Side-chain replacements in a nanobody against a C-deglycosylation enzyme subunit

The target is the C-deglycosylation enzyme beta subunit from Micrococcaceae: MEGMLGTAVREDALTATAEGFELRIGLPWIRSMPLSSIAGLAVEVDGVPLAPGKLAVMLGLRRVSPGALQEEQGWWFVQDRLVLAGRRGLSRGTHAVAVDFQLMVPYLQARPGSPLVLPFHLEARLELDGKAVPSASLDVA

The starting nanobody, numbered sequentially along its chain, is: QLQLVESGGGLVQAGGSMRLSCAASRNIGLMLMGWHRQAPGKQRELVAKIFLTLTDYADSVKGRFTISRDNTKNTVYLQMNSLKVEDTAVYYCAAQDMSSGRVYWGQGTQVTVSS

Backbone model:
Amino acid sequence: MEGMLGTAVREDALTATAEGFELRIGLPWIRSMPLSSIAGLAVEVDGVPLAPGKLAVMLGLRRVSPGALQEEQGWWFVQDRLVLAGRRGLSRGTHAVAVDFQLMVPYLQARPGSPLVLPFHLEARLELDGKAVPSASLDVA
Amino acid sequence: QLQLVESGGGLVQAGGSMRLSCAASRNIGLMLMGWHRQAPGKQRELVAKIFLTLTDYADSVKGRFTISRDNTKNTVYLQMNSLKVEDTAVYYCAAQDMSSGRVYWGQGTQVTVSS
């Protein structure tokens, strides 16, 4: 049963690529957010973390390191999926994926003068190249 | 663990008002809190949600329903005004942990709006 947010990791999230895989995640928040609000992005597959140099964010055809997201001008709209690219070959079948990141939410405060930072941990078991579902979502470049 | 207990439901005439309460077993701080409803033969639908000062409402209830919270009582409220027969449903309180996405549900309270 879905909660009060859209499903962040859908069953078609994990796909194979020539260099490894892509993992699509929806925004687990109630408002669209600038890409520059994302911090601490990390991905783990089958219990094994991807090394920092093995993970990128795909903004259209551009490959952007997670650390460079702070420099991005684009937005993660609540209906769109962020495309994470990992340089690791995956076998056919089901994989356990985990994604961690933080959102800086400057219009809310955890304390006076201290912007809210929300940590997220997403988990799913996903079939590689599973059921293909056409998506109307756009990735912000 | 988090338990949610709804109260305040019952029978009310169309045009009337009713306030639902949802008591949480612990601090609801940074949880996304909300009310859903399920009418007979229909799917459960989100009615309202609240996170800190941010609120959202289903179009069908905007201007009539108000979600609010009292952090000192770990309680969330749904004030329902100008009730319609179409608002008849079982109302469920929900809490969603923002970091994990885990959702906790109450057992529901019946609201019946008579003409």

Every structure and effect described here comes from a computer prediction of the interface, not from measurement.

Q: What does the replacement S99->R, in the binder's CDR3, do?

A: Predicted binding is about the same, so the starting design remains the parent sequence. Serine rests against target P119 and shares a backbone hydrogen bond with target H121, whereas arginine only grazes both. The contacts do not explain why this loss is tolerated.

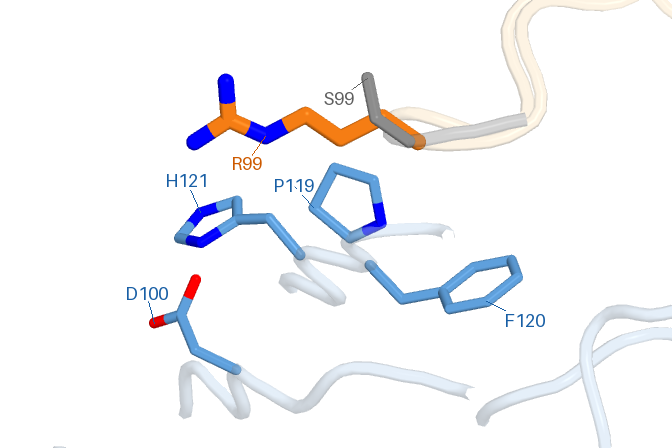
S99->R is shown near target P119, F120 and H121, with the old side chain gray, the new one orange and target residues blue. Here and below, any dashes link polar atoms that lie close in one sampled model; some don't hold up in repeat predictions, and the text doesn't count them.

Q: How does a mutant combining L32->M in CDR1, L54->I in CDR2 and S99->I fare?

A: It comes out far behind in the prediction and is dropped. In the parent sequence, L32 touches target M4, L5 and I30, and L54 touches target W29, I30 and L108. The mutant cannot be placed reliably on the target, and no single replacement can be blamed.

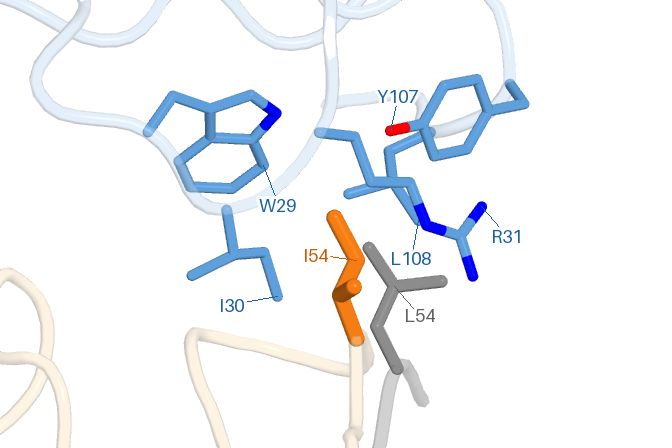
L54->I is shown among target W29, I30, R31, Y107 and L108.

Q: What about L30->K in CDR1, K49->W in CDR2 and S99->N together?

A: This mutant is far less likely to bind, by the model, and is set aside. Binder L30 normally lies against target L116, while K49 contacts target M4 and I30 and hydrogen-bonds to the M4 backbone. No dependable arrangement emerges for the mutant, so its new contacts are unknown.

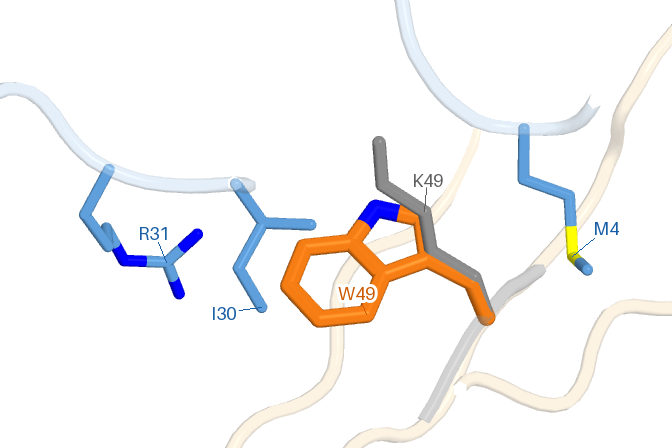
K49->W is laid onto the parent's pose beside target M4, I30 and R31.

Q: What follows from L52->M in CDR2?

A: It is predicted to improve binding, and M52 joins the parent sequence. Both side chains contact target L108, and nearby binder L54 now also reaches target R31. Unbranched, flexible methionine may let the loop settle more comfortably on this hydrophobic surface.

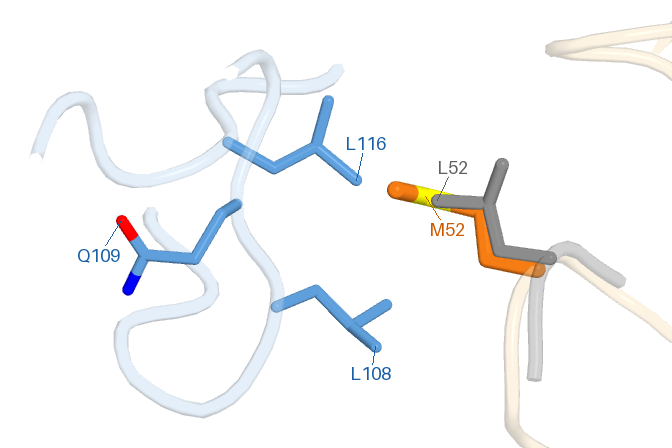
L52->M appears with target L108, Q109 and L116.

Q: Suppose L32->M and K49->L come with D97->E in CDR3. What then?

A: The mutant outperforms the parent sequence in silico, and all three replacements are carried forward. Binder residue 32 leaves target M4 and L5 for W29, keeping I30. Binder residue 49 gives up its hydrogen bond and sits against target M4 and L5. Neither aspartate nor glutamate at 97 makes lasting contact.

Elsewhere, binder S99 gains a backbone hydrogen bond with target P119, while binder D56 loses its salt bridge to target R31. Leucine plausibly suits the greasy patch better than charged lysine, but the credit cannot be divided.

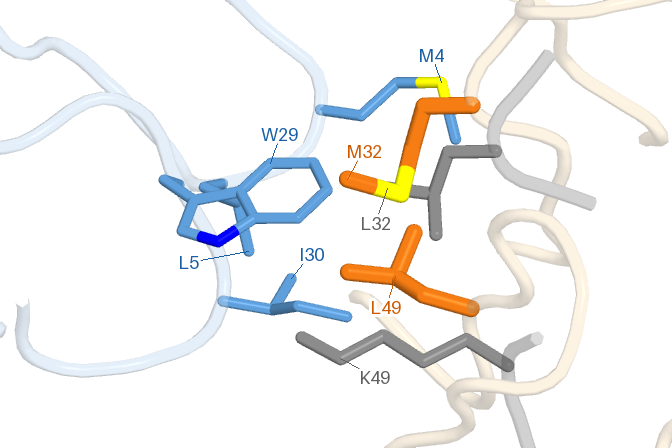
L32->M and K49->L are shown with target M4, L5, W29 and I30.

Q: How does A95->K in CDR3 compare with this parent sequence?

A: It is expected to reduce affinity greatly, so alanine stays. Either residue only brushes target M4, but the mutant loses the backbone bond from binder S99 to target P119. A long, charged side chain at the base of CDR3 may disturb how the loop sits.

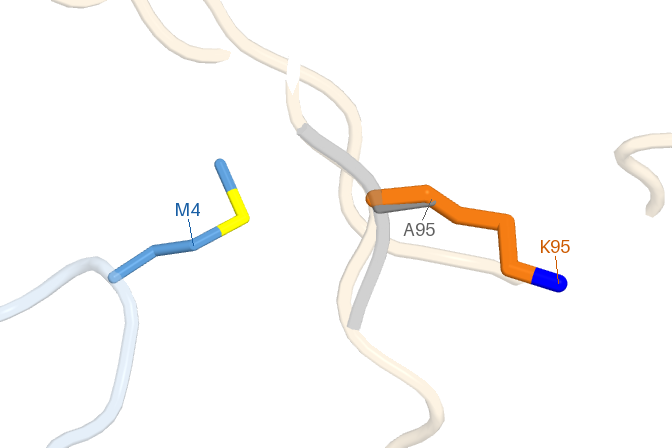
A95->K is drawn beside target M4.

Q: What happens with L54->I alone?

A: The prediction puts it far behind, and leucine is retained. Isoleucine keeps target I30, Y107 and L108 but loses W29, and the bond from binder S99 to target P119 disappears too. Branching closer to the backbone probably fits this site poorly, despite the identical size. That may also have hurt the earlier mutant containing I54.

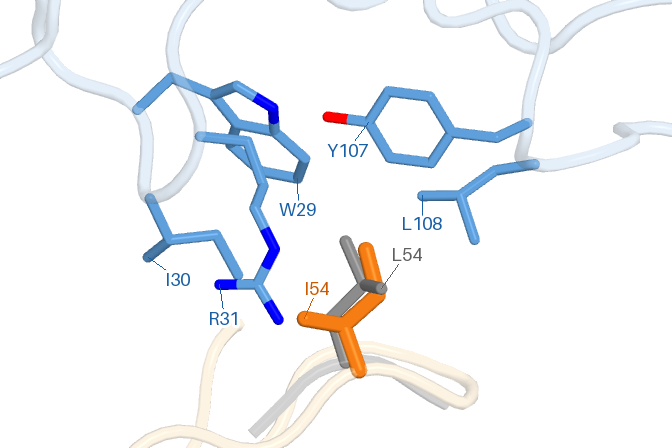
L54->I is seen against target W29, I30, R31, Y107 and L108.

Q: Where does G34->L in CDR1, with Q96->N and M98->S in CDR3, leave the design?

A: It underperforms badly in silico and is discarded. In the parent sequence, G34 lies just within reach of target M4, Q96 hydrogen-bonds to that residue's backbone, and M98 leans on target F120. Added bulk at 34 or shorter reach at 96 and 98 could matter, but the modelled complex is too uncertain to tell.

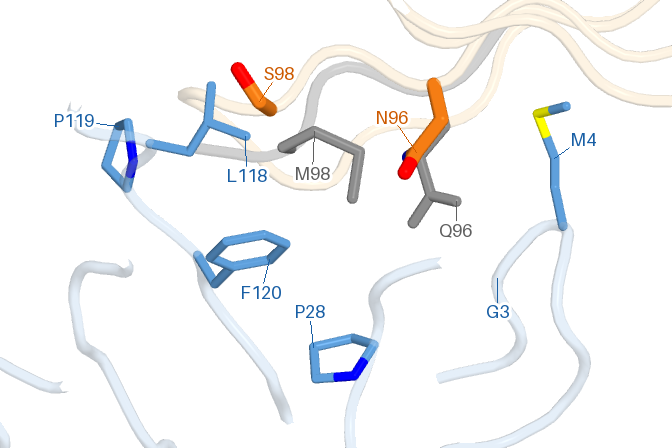
Q96->N and M98->S are overlaid on the parent's pose near target M4, P28, P119 and F120.

Q: What is the effect of M52->W in CDR2?

A: Expected affinity is essentially unchanged, and methionine stays. Tryptophan keeps target L108 and extends to Q109 and L116. There seems to be room for a large ring here, but touching more of the target brings no clear benefit.

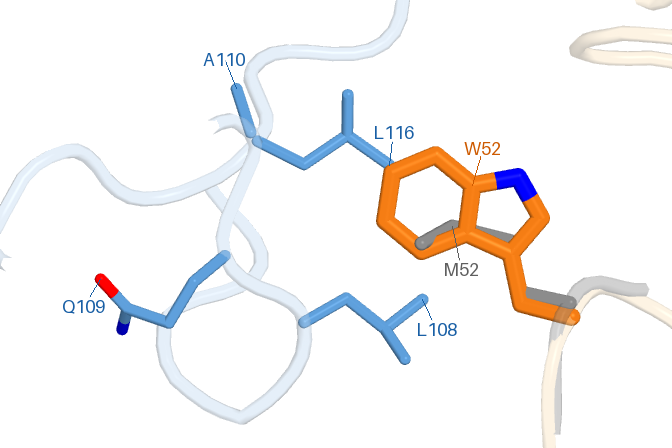
M52->W is shown with target L108, Q109, A110 and L116.

Q: And V103->L, toward the end of CDR3?

A: It is predicted to impair binding and is not kept. Valine only skims target E2, G3 and M4. Leucine presses on G3 and M4, while binder Q96 loses its packing against M4. The longer side chain may therefore displace a more useful contact.

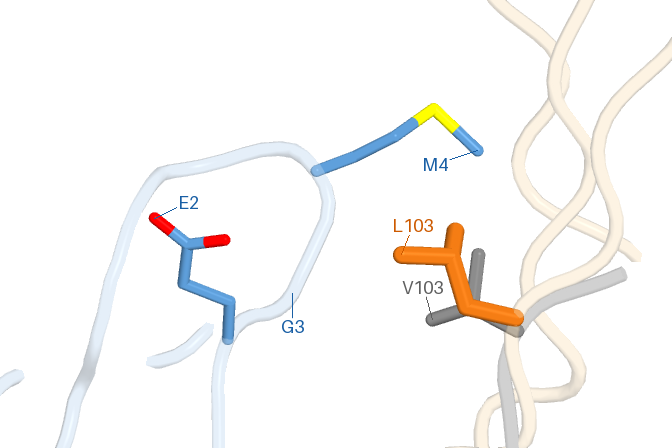
V103->L appears beside target E2, G3 and M4.

Q: What does T55->Y in CDR2 bring?

A: The mutant comes out about level in the prediction, so threonine remains. Both residues make a backbone hydrogen bond to target R31, which suggests that the side chain matters little. Binder D56 regains its salt bridge with R31, without evident advantage.

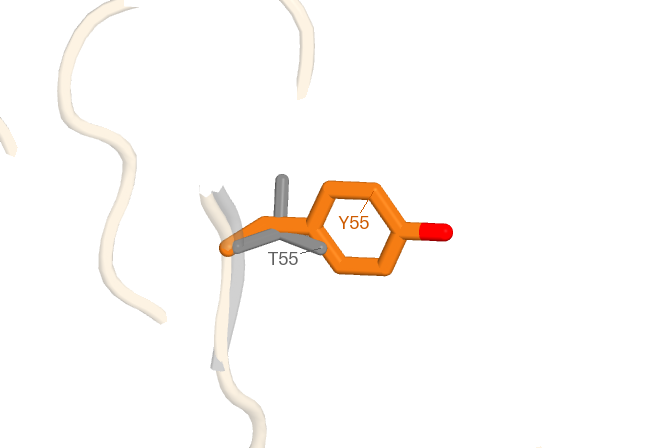
T55->Y is shown with no target residue close enough to draw.

Q: Back in CDR3, how does S99->L fare?

A: By the model, this mutant is less likely to bind, and serine is kept. Leucine still touches target P119 but lacks serine's backbone hydrogen bond to it. Poorer pairing with the target strand may be responsible. Size alone is a doubtful explanation, since arginine is tolerated here in the starting design.

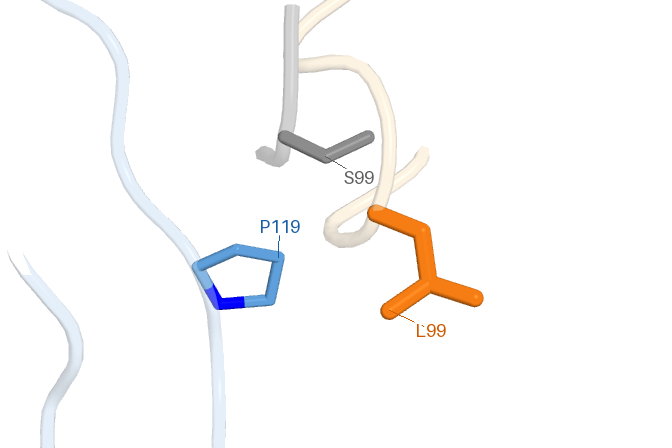
S99->L is drawn next to target P119.

Q: What comes of A94->I, at the start of CDR3?

A: A large drop in affinity is expected, and the parent sequence stands. Both residues contact target M4, but with isoleucine the binder's framework H36 no longer does. Binder L49 gains target I30, yet the branched side chain probably crowds the space that M4 occupies.

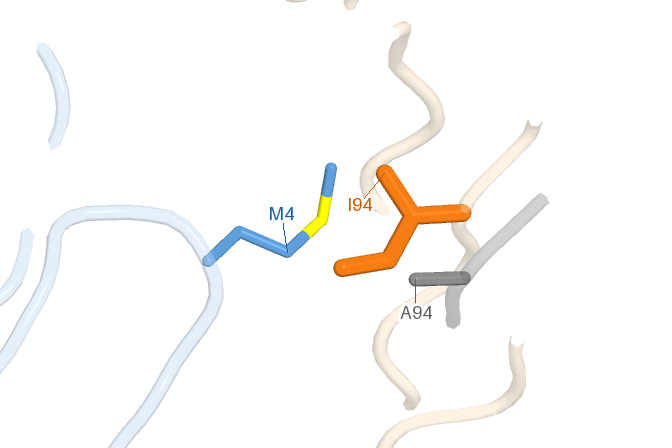
A94->I is shown alongside target M4.

Q: What if M32->F, M52->L and M98->F alter all three CDRs at once?

A: The mutant falls far behind in silico and is dropped. In the parent sequence, M32 meets target W29 and I30, M52 meets target L108, and M98 meets target F120. No trustworthy binding geometry is found for the mutant. Rigid rings may fit less well than methionine, and M52->L undoes an earlier gain, but these effects are not separated.

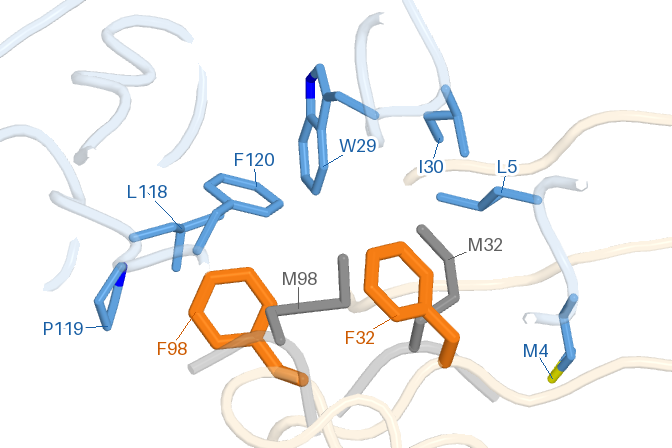
M32->F and M98->F appear with target M4, L5, W29, I30 and F120.

Q: How does Q96->F in CDR3 turn out?

A: It is expected to enhance affinity and is adopted. Glutamine touches target M4 and hydrogen-bonds to its backbone, whereas phenylalanine gives up that bond and lies against target M4, L5 and P28. Binder H36 and A94 lose M4, while binder L46 gains target M1, and binder L49 and D56 gain target I30. Covering this nonpolar patch apparently outweighs the lost hydrogen bond.

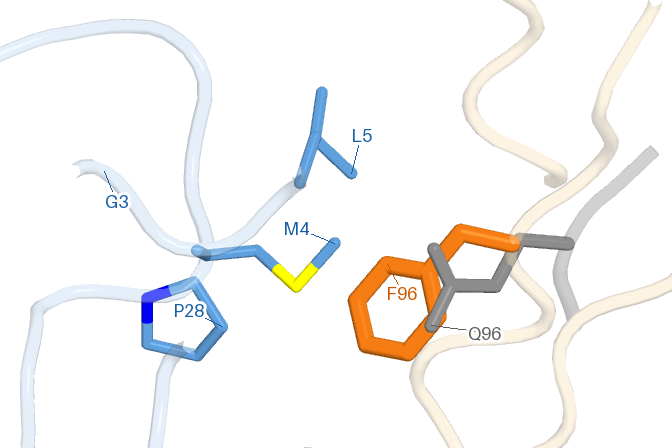
Q96->F is shown among target G3, M4, L5 and P28.

The best design overall carries L32->M, K49->L, L52->M, Q96->F and D97->E. It comes out far ahead of the start in the prediction, with a confidently modelled interface.

Its sequence is: QLQLVESGGGLVQAGGSMRLSCAASRNIGLMMMGWHRQAPGKQRELVALIFMTLTDYADSVKGRFTISRDNTKNTVYLQMNSLKVEDTAVYYCAAFEMSSGRVYWGQGTQVTVSS

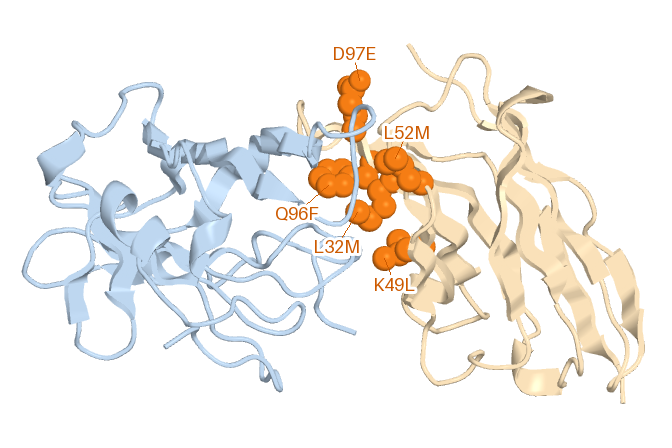
The final complex has the target in pale blue, the binder in pale orange and side chains that differ from the start as orange spheres.

For this target, the predictions favor a largely hydrophobic binding face supported by backbone hydrogen bonds. An aromatic ring at binder position 96 covers target M4, L5 and P28. Binder M32, L49, F51, M52 and L54 cover the surface around target W29, I30 and L108. Position 54 prefers leucine to isoleucine, and 52 does better with methionine than leucine while also accepting tryptophan. The support for M32 and L49 comes only from a combined change, and F51 is never varied.

In CDR3, M98 rests on target W29 and F120, and the backbone of binder M98, S99 and G101 pairs with the target strand at P119 and H121. The predictions favor preserving that pairing and keeping the small alanines at binder positions 94 and 95. They argue against leucine at 99 or 103, and against adding bulk merely to touch more of the target.